# Tuning a minibinder against an algal phosphatase domain

The target was a tyrosine-specific protein phosphatase domain-containing protein from Mamiellales, an order of green algae.

Target sequence: MRDEASGYEKRAAESAAAGVEEKRPPRGGDAPAPGSWSWTLNWDHVMFDTRGRVIEEPTKEDMARARVLIGSCPRNAEDVDRLVDEAGVEAIVCLQCSLCHAAMEIDWQSVRRRAIERGVMIVQVNVRDFDRLDQAKMLPEAVRKLAAFQAMGKRTYVHCTAGINRASLTVVGYLTFVKMFDLEAALHAVRTSRPQANPYVVSWEIARARLLAHRLEDIYLYSQVDAGGNTIDDGGDWIKRDLERAEKGVIAEVFKRAIDTDLSMYGALIEGDYQQQRH

Starting minibinder, 67 residues: MAYKKGQKLTPRDIAILKFLLAYLKWYKKPLEKLLESGKFSDEEEKEIREMIKNIEDDMKEAREFLS

The predicted pose of the binder on its target:
């Protein structure tokens, strides 16, 4: 467990130390318009603890320690500044494609440039909105980018246009594929943190199946060892084994290897050069 | 998402689904404006039309949960 404070975390801790009551802080940015939709910059902190459990009643300190945020798209340099100044964002994973940027009248290069100027790492993973198959196809890459930033200790903002679909799916994928949550626990964590989150579960199911394709031997080998690391003595009768745990373990190992490769390569590059999609 | 067939909906679930309908309706407008602009390739216009159709399908699904 690692707790490397950012400037945002220090400011939140200082506010609590000044005797301010420990009520839950308000949600980030501007409130969504509940009677009719209009776009606002808004975000939520994804609340889970170091043991991977949902934090049901987060404190200001829990919010300050949160390393994953879900939200709507920044439209311009001012929105980037708000994410840095108000939320302490250190990395951004954008799931919008170019047509999404056009629809929102976003000059994406201006957003990227401002992020780089503020020392914020930023990547775009092009995911077609409302397309369940494209989201299934792109989910592993989106999760890999998020997981890499998390391994670097970066407070990471995951967004699409509204932070409802593609961004929430990416965080569910991260919690399940990398952090080994059950799907229902991951959905609960995301939707408790951001009630409007509405990921396509079918896209998750397809992505998971593809990650496990052609890995029966890996699943078998992983299943020989229980959760405590002890070899199971069942005479090779793998039907009696906890295959769901083995599947999670195989998937997590895929991402661990991909992340280790990315981190090794990034360590050799100057900050900011790591802006392209990674396999 | 991820509401399942036959799932009991709380008042909070209903509010979230109504919010989703408003979001989907809102998002159609800028996509329709892109089509009207004439600035996109035939392939890009096909992609935009597919997004709009999928939005309409999602709206239909949400309305079915609310009915």
């Amino acid at each position: 467990m690692r707790d490397e404070a950012s400037g945002y975390e220090k400011r939140a801790a200082e506010s609590a130390a000044a005797g301010v009551e420990e009520k839950r802080p308000p949600r980030g940015g501007d409130a969504p318009a509940p009677g009719s939709w209009s776009w606002t910059l808004n975000w939520d902190h994804v609340m889970f603890d170091t043991r991977g459990r949902v934090i049901e009643e987060p404190t200001k300190e829990d919010m300050a320690r949160a390393r994953v945020l879900i939200g709507s798209c920044p439209r311009n340099a001012e929105d980037v500044d708000r994410l840095v100044d108000e939320a302490g964002v250190e990395a951004i994973v954008c799931l919008q494609c170019s047509l999404c940027h056009a629809a929102m009248e976003i000059d994406w290069q201006s957003v990227r440039r401002r992020a780089i100027e503020r020392g914020v790492m930023i990547v775009q993973v092009n995911v077609r909105d409302f397309d369940r198959l494209d989201q299934a196809k792109m989910l592993p890459e989106a999760v890999r980018k998020l997981a890499a930033f998390q391994a670097m200790g970066k407070r990471t903002y995951v967004h699409c246009t509204a932070g409802i679909n593609r961004a929430s799916l990416t965080v569910v994928g991260y919690l399940t594929f990398v952090k080994m949550f059950d799907l229902e626990a991951a959905l609960h964590a995301v939707r408790t943190s951001r009630p409007q989150a509405n990921p396509y579960v079918v896209s998750w199911e397809i992505a998971r199946a593809r990650l496990l394709a052609h890995r029966l031997e890996d699943i078998y080998l992983y299943s020989q060892v229980d959760a405590g690391g002890n070899t199971i003595d069942d005479g090779g009768d793998w039907i009696k084994r906890d295959l769901e745990r083995a599947e999670k373990g195989v998937i997590a190992e895929v991402f661990k290897r991909a992340i280790d490769t990315d981190l090794s390569m990034y360590g050799a590059l100057i900050e900011g050069d790591y802006q392209q999609q990674r396999h | 998402m991820a509401y399942k067939k036959g799932q009991k909906l709380t008042p909070r679930d209903i509010a979230i689904l109504k919010f989703l309908l408003a979001y989907l309706k809102w998002y159609k407008k800028p996509l329709e404006k892109l089509l009207e602009s004439g600035k996109f390739s035939d392939e890009e216009e096909k992609e935009i039309r597919e997004m709009i159709k999928n939005i309409e399908d999602d709206m239909k699904e949400a309305r079915e949960f609310l009915s």

The site consisted mostly of loops, with a few helical segments. The binder's first helix lay against target Trp37, Phe130 and Pro195, while its second ran past Leu99, Arg128, Phe130 and Arg132.

All structures and binding outcomes here were computed, not measured. Each mutant was built on, and compared with, the best design so far, called the baseline.

## 1. Y3F

With Y3F in the sequence, predicted affinity was essentially unchanged. Tyr3, in the binder's opening loop, had rested against target Arg191 and hydrogen-bonded to it. Phenylalanine kept the packing but lost the bond, while binder Arg12 gained one to the Arg191 backbone. The hydroxyl seemed dispensable, or its loss was offset. The baseline kept Tyr3.

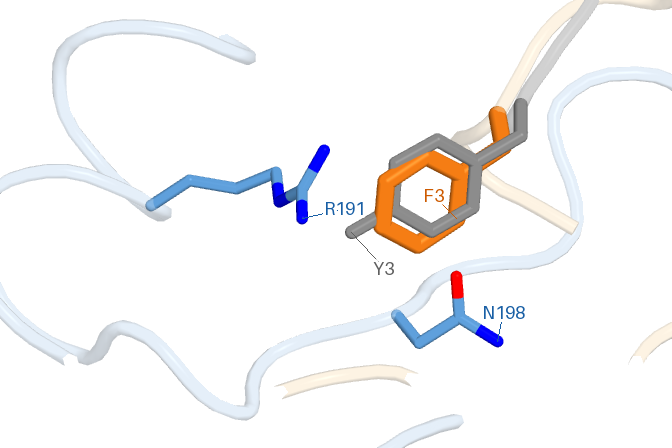
Y3F beside target Arg191 and Asn198, with the old side chain in gray, the new one in orange and target residues in blue. Only one of the repeated predictions is pictured each time, with dashes for its possible hydrogen bonds; the text follows the consensus of the predictions, so the two can differ.

## 2. I55F

In this binder, I55F sharply reduced predicted binding. Ile55, on the second helix, had packed against target Phe130. The mutant could not be placed reliably on the target, so its contacts were unknown. A bulky, rigid ring may simply not have fitted there, and Ile55 stayed.

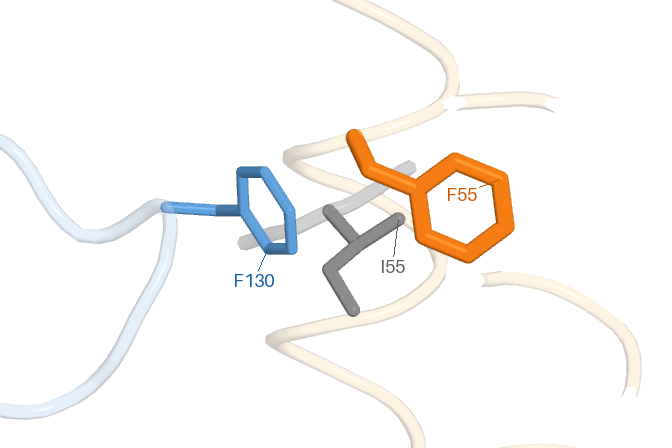
I55F and target Phe130.

## 3. N54S

The binder bearing N54S was predicted to stick less well than the baseline. Asn54, also on the second helix, had both leaned on target Phe130 and hydrogen-bonded to its backbone. No trustworthy binding arrangement emerged with serine, which was plausibly too short to do either job. Asn54 was retained.

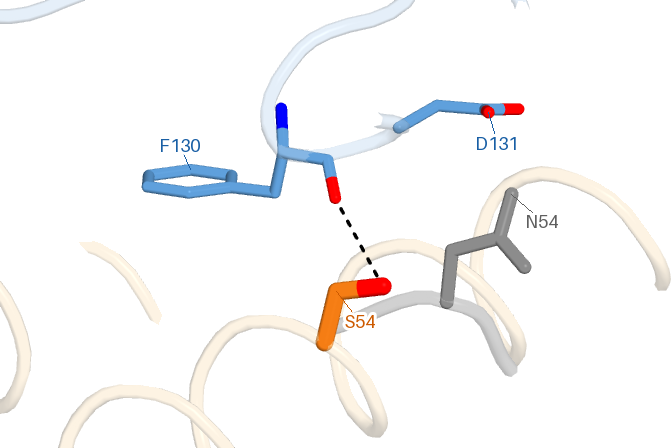
N54S with target Phe130 and Asp131.

## 4. M1L and Y23K

The M1L/Y23K mutant was judged a weaker binder in the modelling. The binder's Met1 had only grazed target Asn198, Pro199 and Tyr200, whereas Tyr23, on the first helix, had nestled against Trp37, Ala162 and Ile164. The mutant's placement was uncertain. Putting a charge among those nonpolar groups was the likelier culprit, but neither replacement was tested alone. Both were dropped.

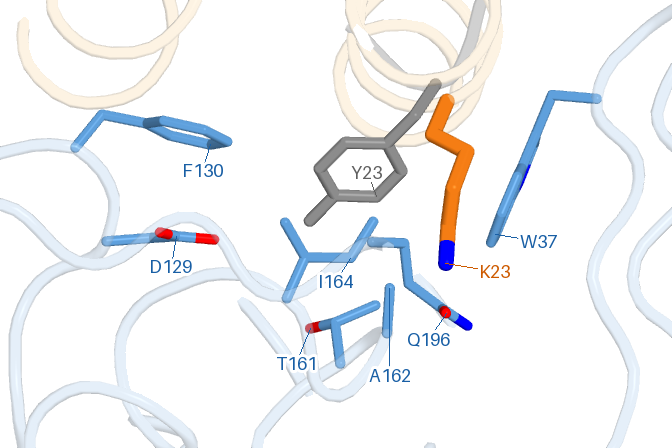
Y23K, with the mutant overlaid on the earlier design's pose, among target residues including Trp37, Ala162 and Ile164.

## 5. A2V

A2V rendered the binder far more potent in the predictions. Ala2, in the opening loop, had scarcely reached target Asn198, Pro199 and Val201. Valine packed against Arg191, Asn198 and Pro199, and its backbone hydrogen-bonded to Asn198. The larger, branched side chain probably filled spare room and steadied the end of the chain. This mutant became the baseline.

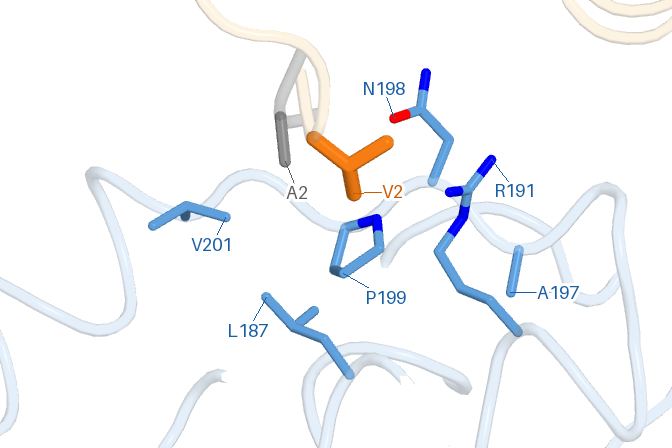
A2V and nearby target residues, including Arg191, Asn198 and Pro199.

## 6. K4E

K4E appeared to compromise modelled binding. Lys4, in the same loop, had just brushed target Glu184, and glutamate made no lasting contact with the target. Reversing the charge may have turned a weak attraction into repulsion, although so faint a contact was thin evidence. Lys4 stayed.

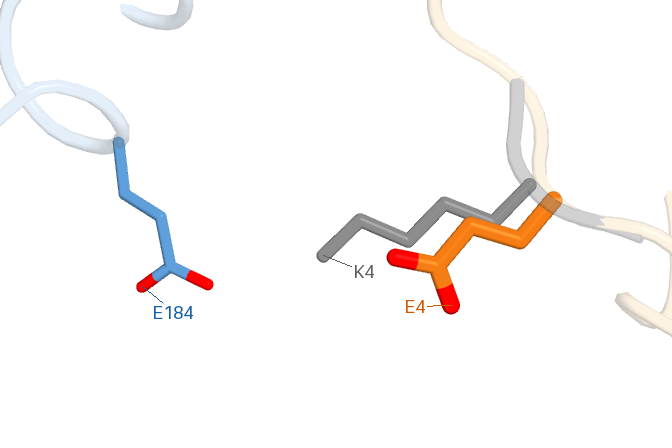
K4E and target Glu184.

## 7. L34M and E47A

Once L34M and E47A were introduced, predicted affinity rose. Leu34, on the binder's first helix, had packed against target Ala102 and Ala103, and the longer methionine also reached Leu99. On the second helix, alanine gave up Glu47's salt bridge to target Arg128 and most of its contact with Leu99. Meanwhile, binder Glu44 settled against Leu99 and Met51 against Arg128.

Broader packing may have outweighed the lost charge pair, though the credit could not be divided between the replacements. Both entered the baseline.

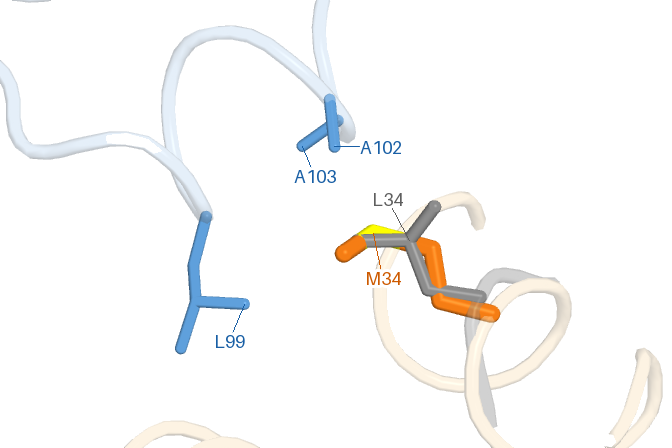
L34M with target Leu99, Ala102 and Ala103.

## 8. F19E

F19E boosted computed binding. Phe19, on the first helix, had packed against target Pro32, Trp37 and Gln196, whereas glutamate only skimmed Trp37. The contacts did not explain the gain, since packing was lost and nothing evident took its place. Glu19 was carried forward.

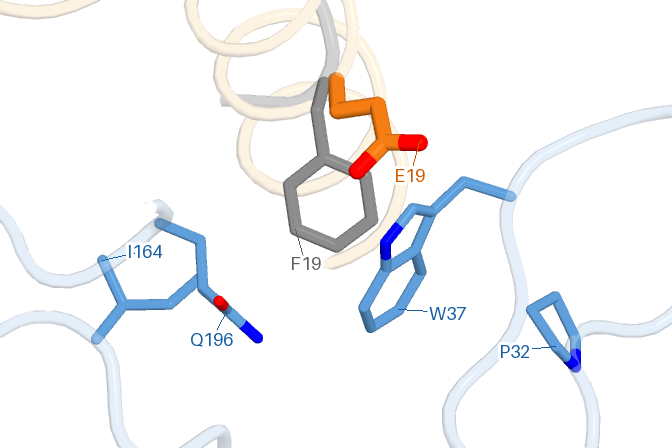
F19E with target Pro32, Trp37, Ile164 and Gln196.

## 9. A22S and Y27M

The binder bearing A22S and Y27M was expected to hold on about as well as the baseline. Both positions lay on the first helix. Serine preserved Ala22's packing against target Trp37 and added a hydrogen bond to its backbone. Methionine kept Tyr27's contact with target Phe130 but lost the packing and hydrogen bond to Thr161. The changes may have cancelled, or both may have mattered little. Neither was kept.

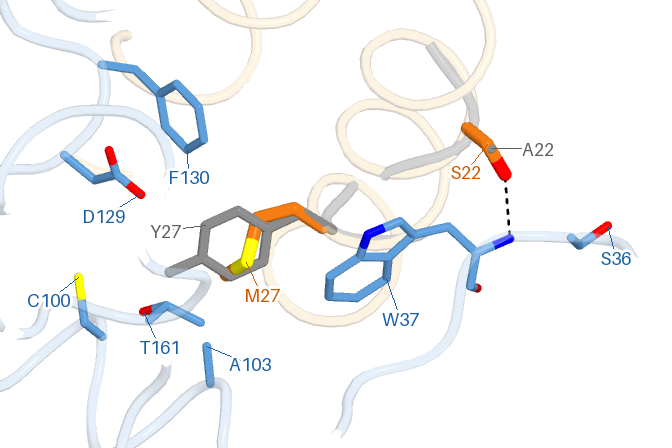
Y27M and A22S among target residues including Trp37, Phe130 and Thr161.

## 10. A47E and F65L

The A47E/F65L mutant was judged roughly equivalent to the baseline in predicted binding. Ala47 had by now been resting against target Arg128. The restored glutamate packed against Leu99 and Arg128 without recovering its salt bridge, and binder Met51 lost contact with Arg128. Position 65, late in the second helix, had no persistent target contact with either side chain. The result hinted that alanine at 47 was not essential, and the baseline stood.

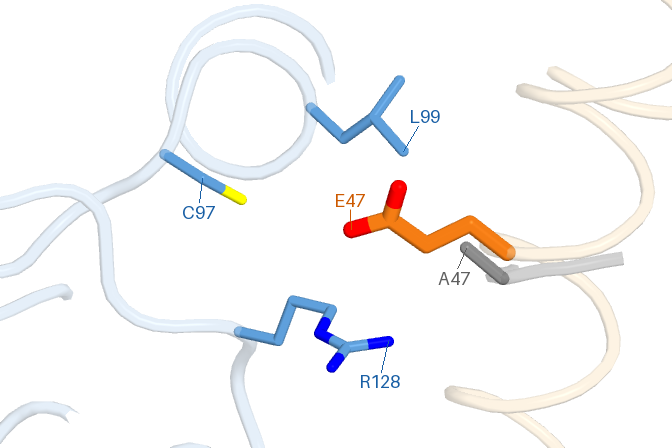
A47E with target Cys97, Leu99 and Arg128.

## 11. F40Y

F40Y left the binder neither more nor less potent in the calculations. Phe40, in the loop between the binder's helices, had packed against target Leu99 and Ala102. Tyrosine held only the Leu99 contact, and its hydroxyl found no target partner. Phe40 remained.

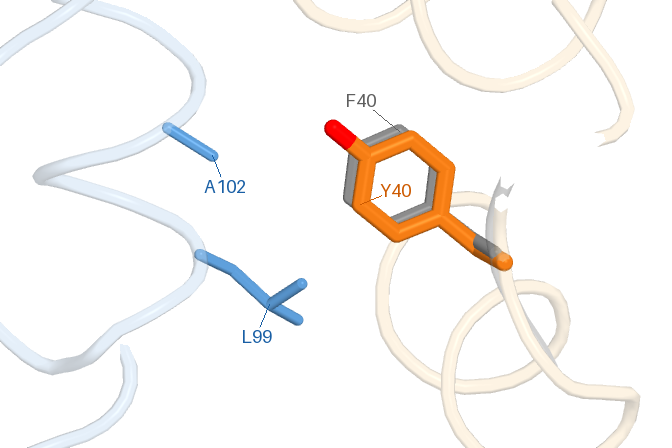
F40Y beside target Leu99 and Ala102.

## 12. F40L

F40L appeared neutral for predicted binding. Leucine maintained neither of Phe40's contacts with target Leu99 and Ala102. Binder Met34 also slipped off Leu99, while Tyr27 gained a hydrogen bond to target Asp129. Together with the tyrosine result, this suggested that packing at position 40 was not critical. The replacement was not adopted.

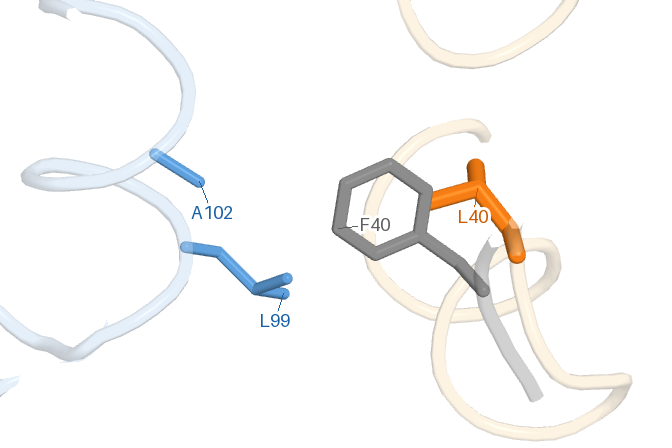
F40L beside target Leu99 and Ala102.

## 13. I55M

With I55M in place, computed affinity stayed about the same. Methionine packed against target Phe130 as isoleucine had, and binder Tyr27 picked up contacts with target Ala103 and Met104. A flexible chain could presumably adapt to a space that did not suit phenylalanine's ring. The baseline kept Ile55.

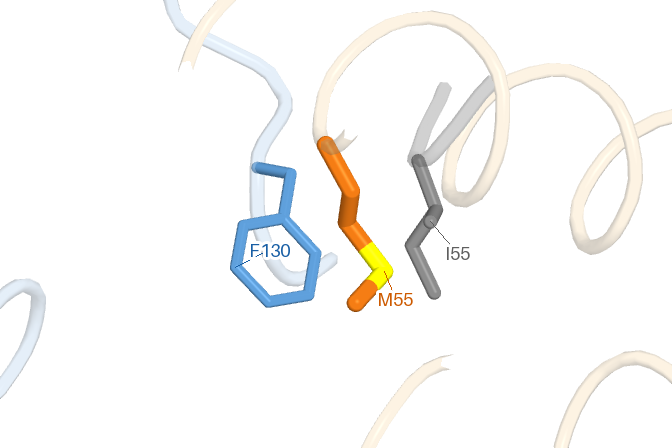
I55M and target Phe130.

## 14. L20I and A22Q

In this binder, L20I with A22Q did not appreciably alter predicted binding. On the first helix, Leu20 had been in glancing contact with target Ile164 and Asn198, and isoleucine packed against Asn198. Glutamine at 22, like serine earlier, stayed against target Trp37 and hydrogen-bonded to its backbone. The added contacts brought no net benefit, and neither replacement was kept.

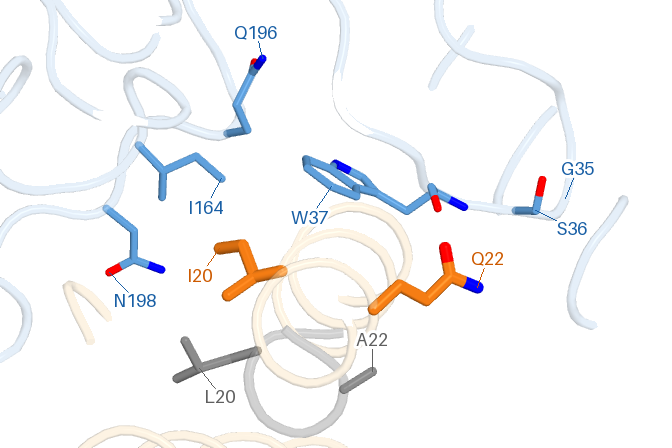
A22Q and L20I among target residues including Trp37, Ile164 and Asn198.

## What this target wanted

The best design came from mutant 8 and carried A2V, F19E, L34M and E47A. Its interface was modelled with confidence, and its predicted binding was far better than the starting design's.

Final sequence: MVYKKGQKLTPRDIAILKELLAYLKWYKKPLEKMLESGKFSDEEEKAIREMIKNIEDDMKEAREFLS

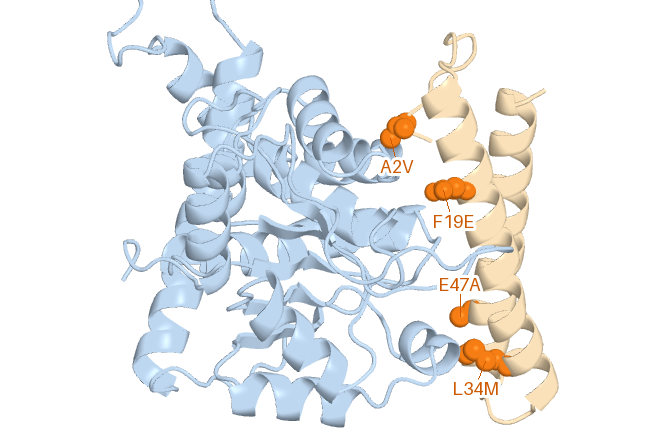
The final complex, with the target in pale blue, the binder in pale orange and side chains that differ from the start as orange spheres.

The predictions favored a binder that fitted closely around target Phe130, with asparagine at 54 to bond to the backbone and isoleucine or methionine at 55. They also favored valine at 2, set against target Arg191, Asn198 and Pro199, which gave the largest gain. Glutamate beat phenylalanine at 19, for unclear reasons, and Met34 with Ala47 was preferred as a pair near target Leu99.

Binder Tyr23 and Trp26 supplied aromatic packing against target Trp37, and Asp58 formed a salt bridge to Arg132, though none was tested individually. Position 40 tolerated tyrosine or leucine, and position 3 tolerated phenylalanine. Mutants that added a hydrogen bond at 22 showed no net gain.

The predictions argued against phenylalanine at 55, serine at 54, glutamate at 4 near target Glu184 and, more tentatively, lysine in place of Tyr23.